How does a small protein grip a surface where greasy side chains lie among charged ones? The target here is an ABM domain-containing protein from Halobacteria, and the site mixes exposed hydrocarbon with many carboxylates. Covering the hydrocarbon can favor binding, but every charge covered along with it loses water and needs another partner.

The target sequence is: MIVIHSEVPISDESKPEASKILKDMALKSREEPGVIDYRVTFDIETPVTARIIEQYDDWDAVKSHESSSHLESFQQAIEPHMSAEPTLYQYEVTEKIEAEGP

The starting design, an 89-residue minibinder, is: MTEEERRRYRRALREAVERLEALKRGEGESAREVAGAILRRLAEATPEEARRRLFWLRRFIFVVLGAPDVPVSEAEIDRALRLARRALQ

Backbone model:
Amino acid sequence: MIVIHSEVPISDESKPEASKILKDMALKSREEPGVIDYRVTFDIETPVTARIIEQYDDWDAVKSHESSSHLESFQQAIEPHMSAEPTLYQYEVTEKIEAEGP
Amino acid sequence: MTEEERRRYRRALREAVERLEALKRGEGESAREVAGAILRRLAEATPEEARRRLFWLRRFIFVVLGAPDVPVSEAEIDRALRLARRALQ
């Protein structure tokens, strides 16, 4: 399992529009084969940062996502709303375990 | 951004294109080595105000070309070439 984790600084004034763009991207990405999950949140603290958590079955799923037309559309749409350079982390994960409740 | 800064990062992008073309021809280094070389050179040459615009090229190179133990297809090299050439326009 592959996890990609992005930190995307967003200008404060762009948060409403960036939210729409990010929501559309997440919805489309979760329909892709091999995408386990695709979630976007905003940090509670300032400055405004969108946190994107992407979970894939394998590297083939990652590469398919990187070639998608909705990713290309998203990249063009979000760029004016970014306030600084994003940061990206990659995790190769042995196992995802959902813990049982108390 | 100064004209000198612009020339420097454009030269780094042209070097990236040359490395990707050589990779496509099966010449020299592995895809992972090529990806590392391109990313290091762009980090050195790209002024802060241009770095945001090159993020998607750098992401593709890092995630796709730099992927461990996964072969890189000609189509993936071609996409990296298109991104780099578009950044040069």

All structures and binding effects here are computed estimates, untested by experiment.

The binder meets the target through its third helix, the following loop and part of its fourth helix. Each mutant is built on the working design, the best so far, and its swaps are kept only if it is predicted to bind better. Swaps always refer to the binder.

We begin with Phe60Arg/Ser73Thr. Phe60 lies against target Glu66, while Ser73, in the loop, has no lasting contact. The prediction: probably a neutral change. Arg60 hydrogen-bonds to the backbone of target Glu66 and Thr73 stays free, but binder Arg59 loses its hydrogen bond to target Ser6 and binder Val64 leaves target Lys63. Gains and losses may cancel.

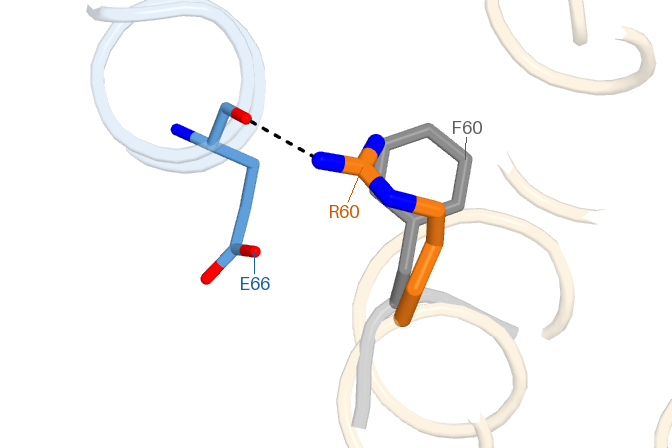
Phe60Arg beside target Glu66, with the old side chain in gray, the new one in orange and target residues in blue. Dashes in these pictures mark polar contacts in a single prediction; the text counts only contacts that most of the models share.

In Arg51Lys/Glu76Gly, the third helix gives up an arginine resting on target Glu85, and the fourth a glutamate salt-bridged to target Lys63. It seems from the model that this mutant binds less strongly than the working design. No reliable bound arrangement emerges. Glycine removes the carboxylate and tends to loosen helices, but either swap could be responsible.

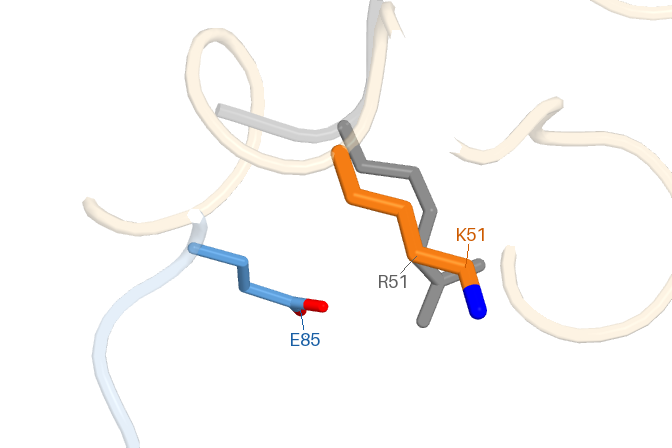
Arg51Lys with target Glu85.

Arg51Ile/Pro68Thr replaces the same arginine, along with a loop proline lying on target Trp59. What the pair does, in the prediction, is reduce binding. Again the binder cannot be placed with confidence. Proline both stiffens a loop and stacks well on aromatic rings, so its loss may matter as well as the arginine's.

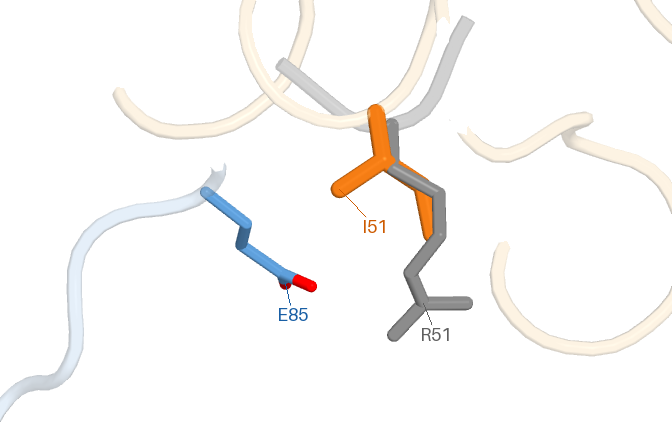
Arg51Ile with target Glu85.

Arg52Met changes a third-helix residue that leans on Met82 and Ala84 in a target loop. With it introduced, predicted affinity holds about steady. Methionine keeps those neighbors and reaches target Glu85, while binder Phe55 and Trp56 slip off target Leu88 and Phe74, respectively. The positive charge appears dispensable here.

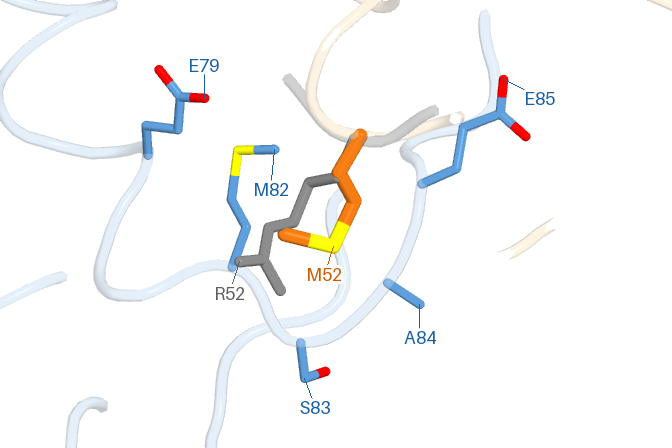
Arg52Met near target Met82, Ala84 and Glu85.

Consider Pro71Glu/Arg86Glu. Pro71, in the loop, hydrogen-bonds through its backbone to target Lys63, and Arg86, in the fourth helix, pairs with target Glu72. The swaps leave an equally good binder, as modelled. The backbone bond survives, since it needs no particular side chain. The salt bridge disappears, suggesting that it contributes little at this stage.

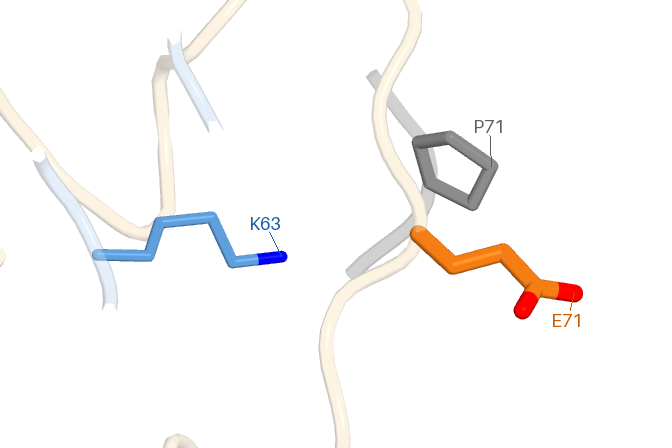
Pro71Glu with target Lys63.

Arg58Lys/Leu83Lys alters a third-helix arginine salt-bridged to target Glu85 and a fourth-helix leucine with no stable contact. The prediction: probably a better binder. Lys58 keeps the bridge, Lys83 grazes target Gln75, and binder Trp56 leaves target Phe74. Added positive charge may suit this acidic target, though neither swap can be credited alone. Both enter the working design.

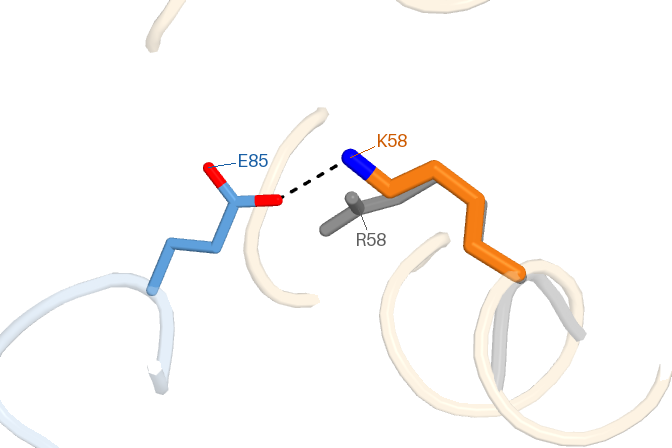
Arg58Lys with target Glu85.

Arg52Val removes an arginine that now hydrogen-bonds to the backbone of target Met82, besides touching that residue and Ala84. It seems that this mutant binds more strongly in the model. Valine gives up the hydrogen bond but retains both neighbors, and binder Trp56 gains contact with target Met82. Since long, flexible methionine brought no gain, compactness probably matters more than simply being nonpolar. Val52 is kept.

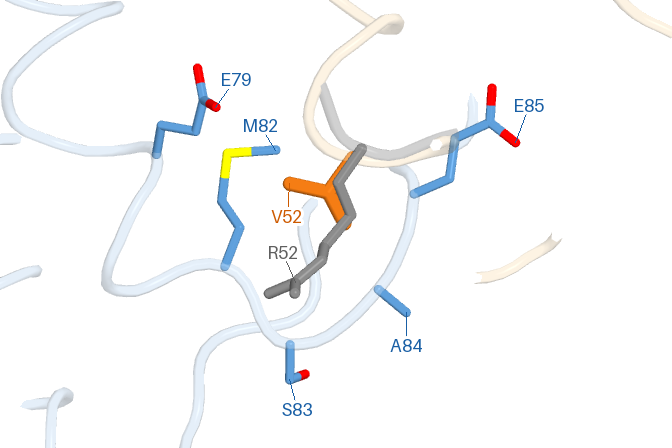
Arg52Val near target Met82, Ala84 and Glu85.

Arg51His/Val63Lys changes the arginine on target Glu85 and a third-helix valine nestled against target Ile4, Val62 and Glu66. What these swaps do is sharply reduce predicted binding. The model finds no convincing complex. Burying a lysine among nonpolar groups would be costly, although every mutant lacking Arg51 has had the same trouble docking.

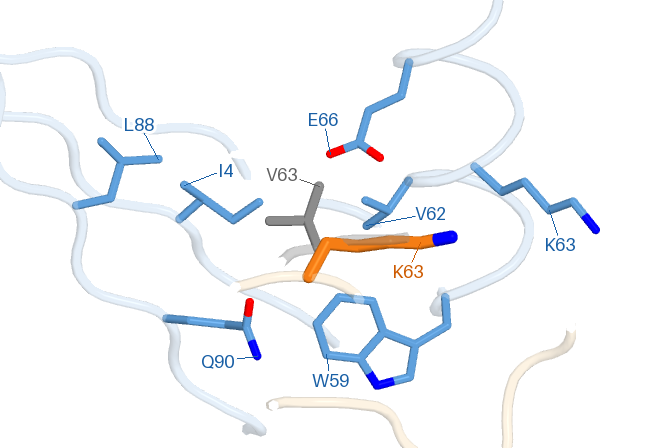
Val63Lys among target Ile4, Trp59, Val62, Glu66 and Leu88.

Glu48Pro concerns a third-helix residue that makes no persistent contact with the target. With it introduced, computed affinity stays about the same. The proline makes none either, and is probably tolerated because it sits near the start of the helix, where its missing amide hydrogen matters least.

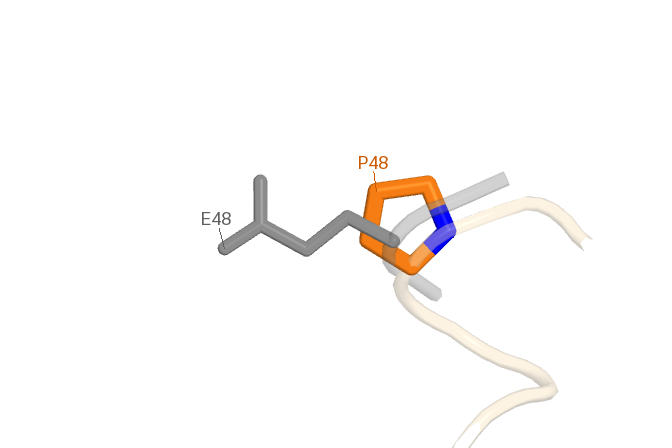
Glu48Pro, with no target residue near enough to be drawn.

Phe55Tyr/Trp56Asn changes adjacent aromatics in the third helix. Phe55 covers target Glu85, Pro86 and Leu88, and Trp56 covers target Gln75, Ile78 and Met82. The swaps leave a stronger binder, by prediction. Tyr55 no longer reaches Leu88, and Asn56 retains only Gln75. More polar side chains may suit a partly wet edge, but the contacts do not explain the gain. Both are carried forward.

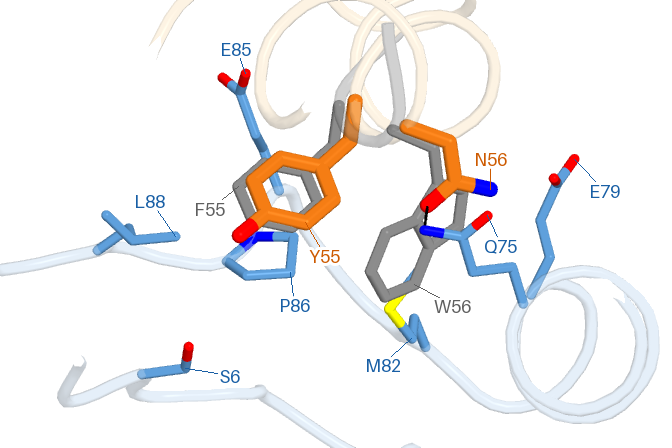
Phe55Tyr/Trp56Asn with target Gln75, Met82, Glu85, Pro86 and Leu88.

Now take Arg59Phe/Phe62Tyr, also in the third helix. Arg59 forms salt bridges with target Glu54 and Glu66 and lies on Leu88, while Phe62 touches target Leu88 and Gln90. The prediction: probably a much worse binder. Phe59 rests on Glu66 and Leu88, Tyr62 keeps only Gln90, and binder Val63 pulls away from target Ile4 and Glu66. A ring covering carboxylates without balancing their charge is a likely cost.

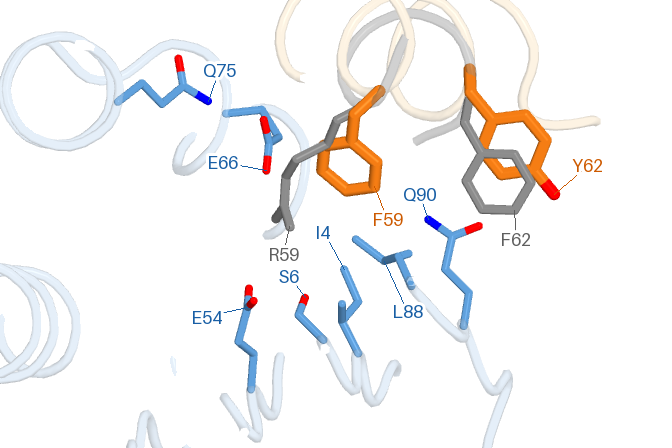
Arg59Phe/Phe62Tyr with target Ile4, Glu54, Glu66, Leu88 and Gln90.

Arg59Glu/Pro68Asp puts acids in place of that bridging arginine and the proline on target Trp59. It seems that the modelled mutant binds far less strongly. Glu59 sits close to target Glu66, where like charges should repel. Asp68 lets go of the tryptophan and binder Val63 loses target Ile4. A new hydrogen bond from binder Lys83 to target Gln75 evidently cannot compensate.

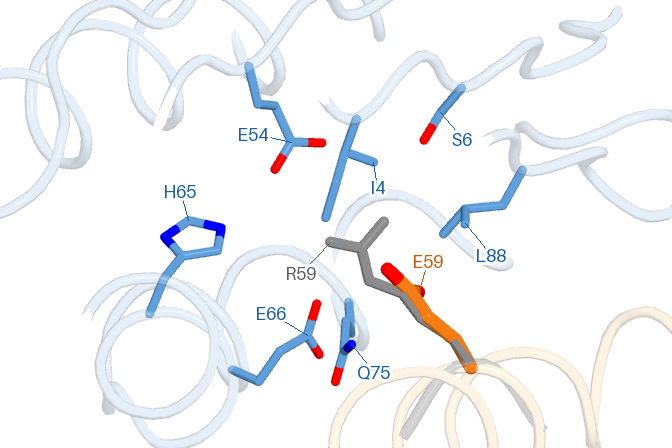
Arg59Glu near target Glu54, Glu66 and Leu88.

Asn56Trp/Ala75Glu replaces the asparagine touching target Gln75 and a fourth-helix alanine with no regular partner. What this does, basically, is leave predicted binding as it was. The restored tryptophan regains target Ile78 and Met82, while binder Glu75 stays free. More contact need not mean more affinity. This hints that Tyr55 supplied the earlier gain, though the accompanying swap prevents a clean comparison.

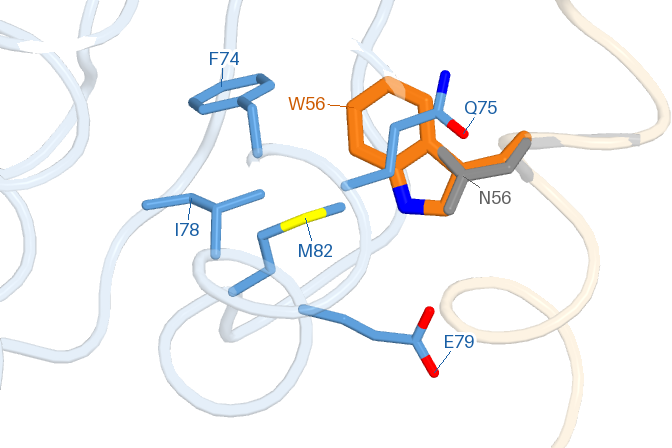
Asn56Trp with target Gln75, Ile78 and Met82.

Val52Phe/Val64Leu enlarges the valine on target Met82 and Ala84 and another, at the end of the third helix, on target Lys63 and Glu66. With both introduced, predicted affinity falls steeply. The new residues keep those partners, but binder Tyr55 loses target Glu85 and binder Pro68 loses target Trp59. Extra bulk may wedge the surfaces apart.

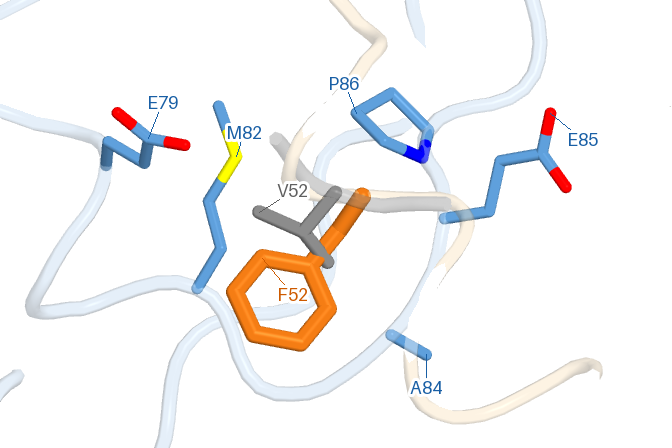
Val52Phe near target Met82, Ala84 and Glu85.

Arg59His changes only the arginine that bridges target Glu54 and Glu66. It leaves a far weaker binder in the prediction. Histidine hydrogen-bonds to Glu66 and still touches target Leu88, but the salt bridges vanish, and binder Val63 loses target Ile4. Being shorter and mostly uncharged, it probably cannot satisfy the acidic cluster. This single swap shows the importance of the arginine most directly.

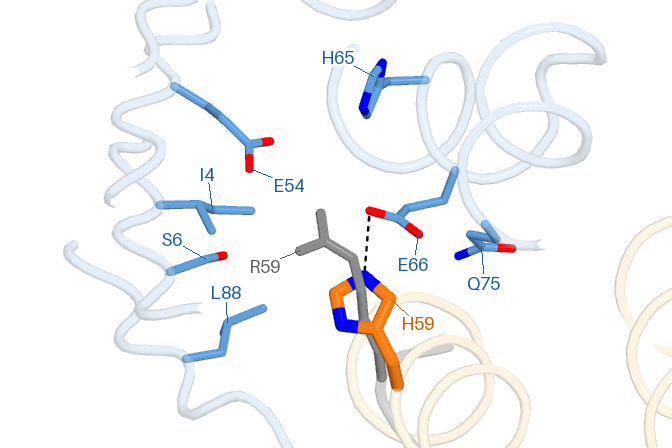
Arg59His near target Glu54, Glu66 and Leu88.

Val70Thr adds a hydroxyl to a loop residue lying on target Trp59 and Lys63. The prediction: probably a neutral change. Threonine, nearly the same shape, stays on the tryptophan and hydrogen-bonds to the lysine. That bond may only repay the water it displaces.

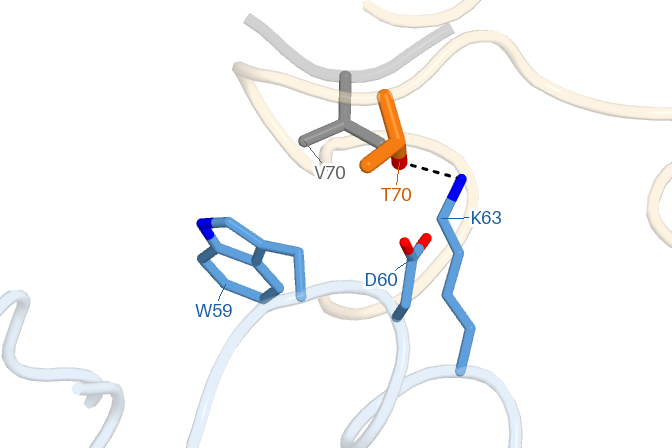
Val70Thr with target Trp59 and Lys63.

Lys58Arg/Arg86Glu replaces the lysine paired with target Glu85 and an arginine that now only brushes target Glu72. It seems, computationally, that this mutant binds less strongly. Arg58 keeps the bridge and Glu86 has no partner. Binder Arg82 pairs with target Glu72, while binder Tyr55 leaves target Glu85. Because Arg86Glu was tolerated in an earlier mutant, lysine may be preferable at position 58, but the backgrounds differ.

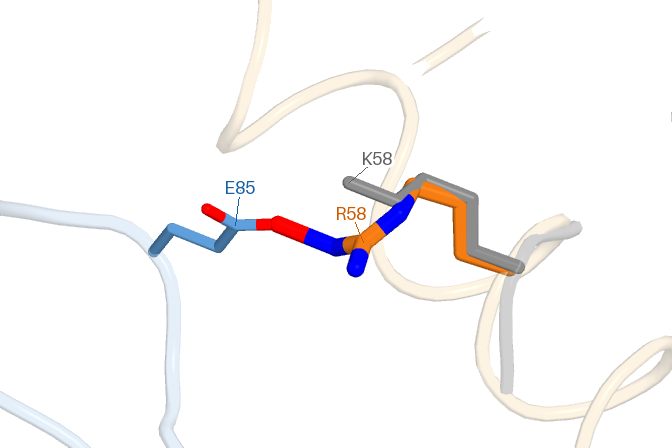
Lys58Arg with target Glu85.

Arg7Glu/Val52Phe changes a first-helix arginine with no sustained contact and the valine on target Met82 and Ala84. What the pair does is greatly reduce predicted binding. Glu7 stays clear of the target. Phe52 spreads onto target Ser83, and binder Tyr55 again loses target Glu85. Seeing this with different companion swaps suggests that the ring is too bulky, although the charge reversal could contribute.

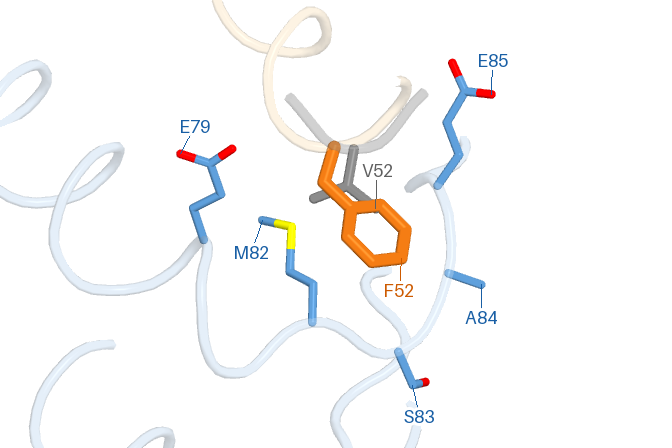
Val52Phe near target Met82, Ser83, Ala84 and Glu85.

Val63Leu lengthens the valine now seated against target Ile4, Glu66 and Leu88. With it introduced, predicted affinity rises. Leucine keeps these neighbors and also reaches target Trp59, while binder Glu76 packs less closely against target Lys63. The added carbon probably fills spare nonpolar space, without the charge that lysine brought. Leu63 joins the working design.

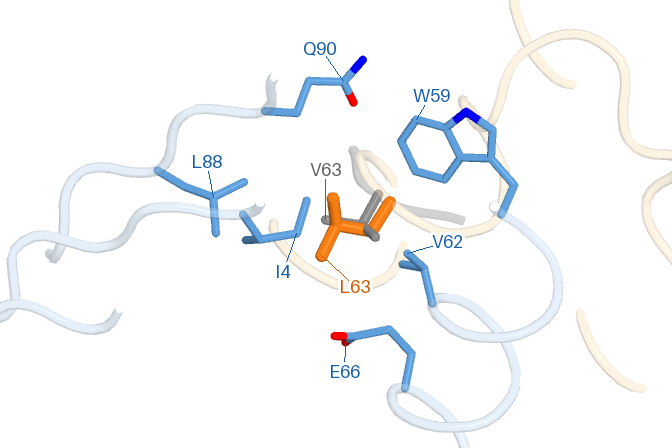
Val63Leu among target Ile4, Trp59, Glu66 and Leu88.

The best design overall is therefore Arg52Val/Phe55Tyr/Trp56Asn/Arg58Lys/Val63Leu/Leu83Lys. It is predicted to bind far better than the starting design, with a confidently modelled interface.

Its sequence is: MTEEERRRYRRALREAVERLEALKRGEGESAREVAGAILRRLAEATPEEARVRLYNLKRFIFLVLGAPDVPVSEAEIDRALRKARRALQ

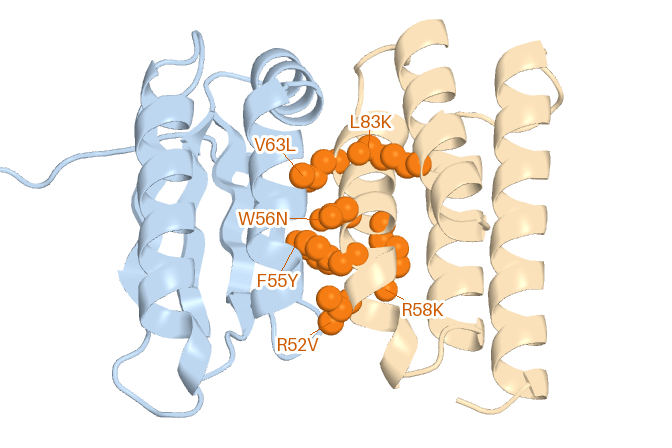
The final complex, with the target in pale blue, the binder in pale orange and side chains that differ from the start as orange spheres.

What, then, does this target want? The predictions favor a long, positive side chain at binder position 59, with arginine serving target Glu54, Glu66 and Ser6. Beside it they favor leucine at 63, against target Ile4, Trp59 and Leu88, and compact valine at 52, against target Met82 and Ala84. With less certainty, because the swaps came in pairs, they support Tyr55, Lys58 and Arg51 around target Glu85, Lys83 in the fourth helix, Phe62 on target Leu88, Pro68 on target Trp59, and Glu76 opposite target Lys63. Binder positions 48, 56, 60, 70 and 71 appear more forgiving.

The predictions argue against neutral or acidic residues at binder position 59 and, more tentatively, against a large ring at 52 or a charge at 63. They favor balancing the covered acids and sizing each nonpolar side chain to its space, since an extra contact or hydrogen bond often brings no computed gain.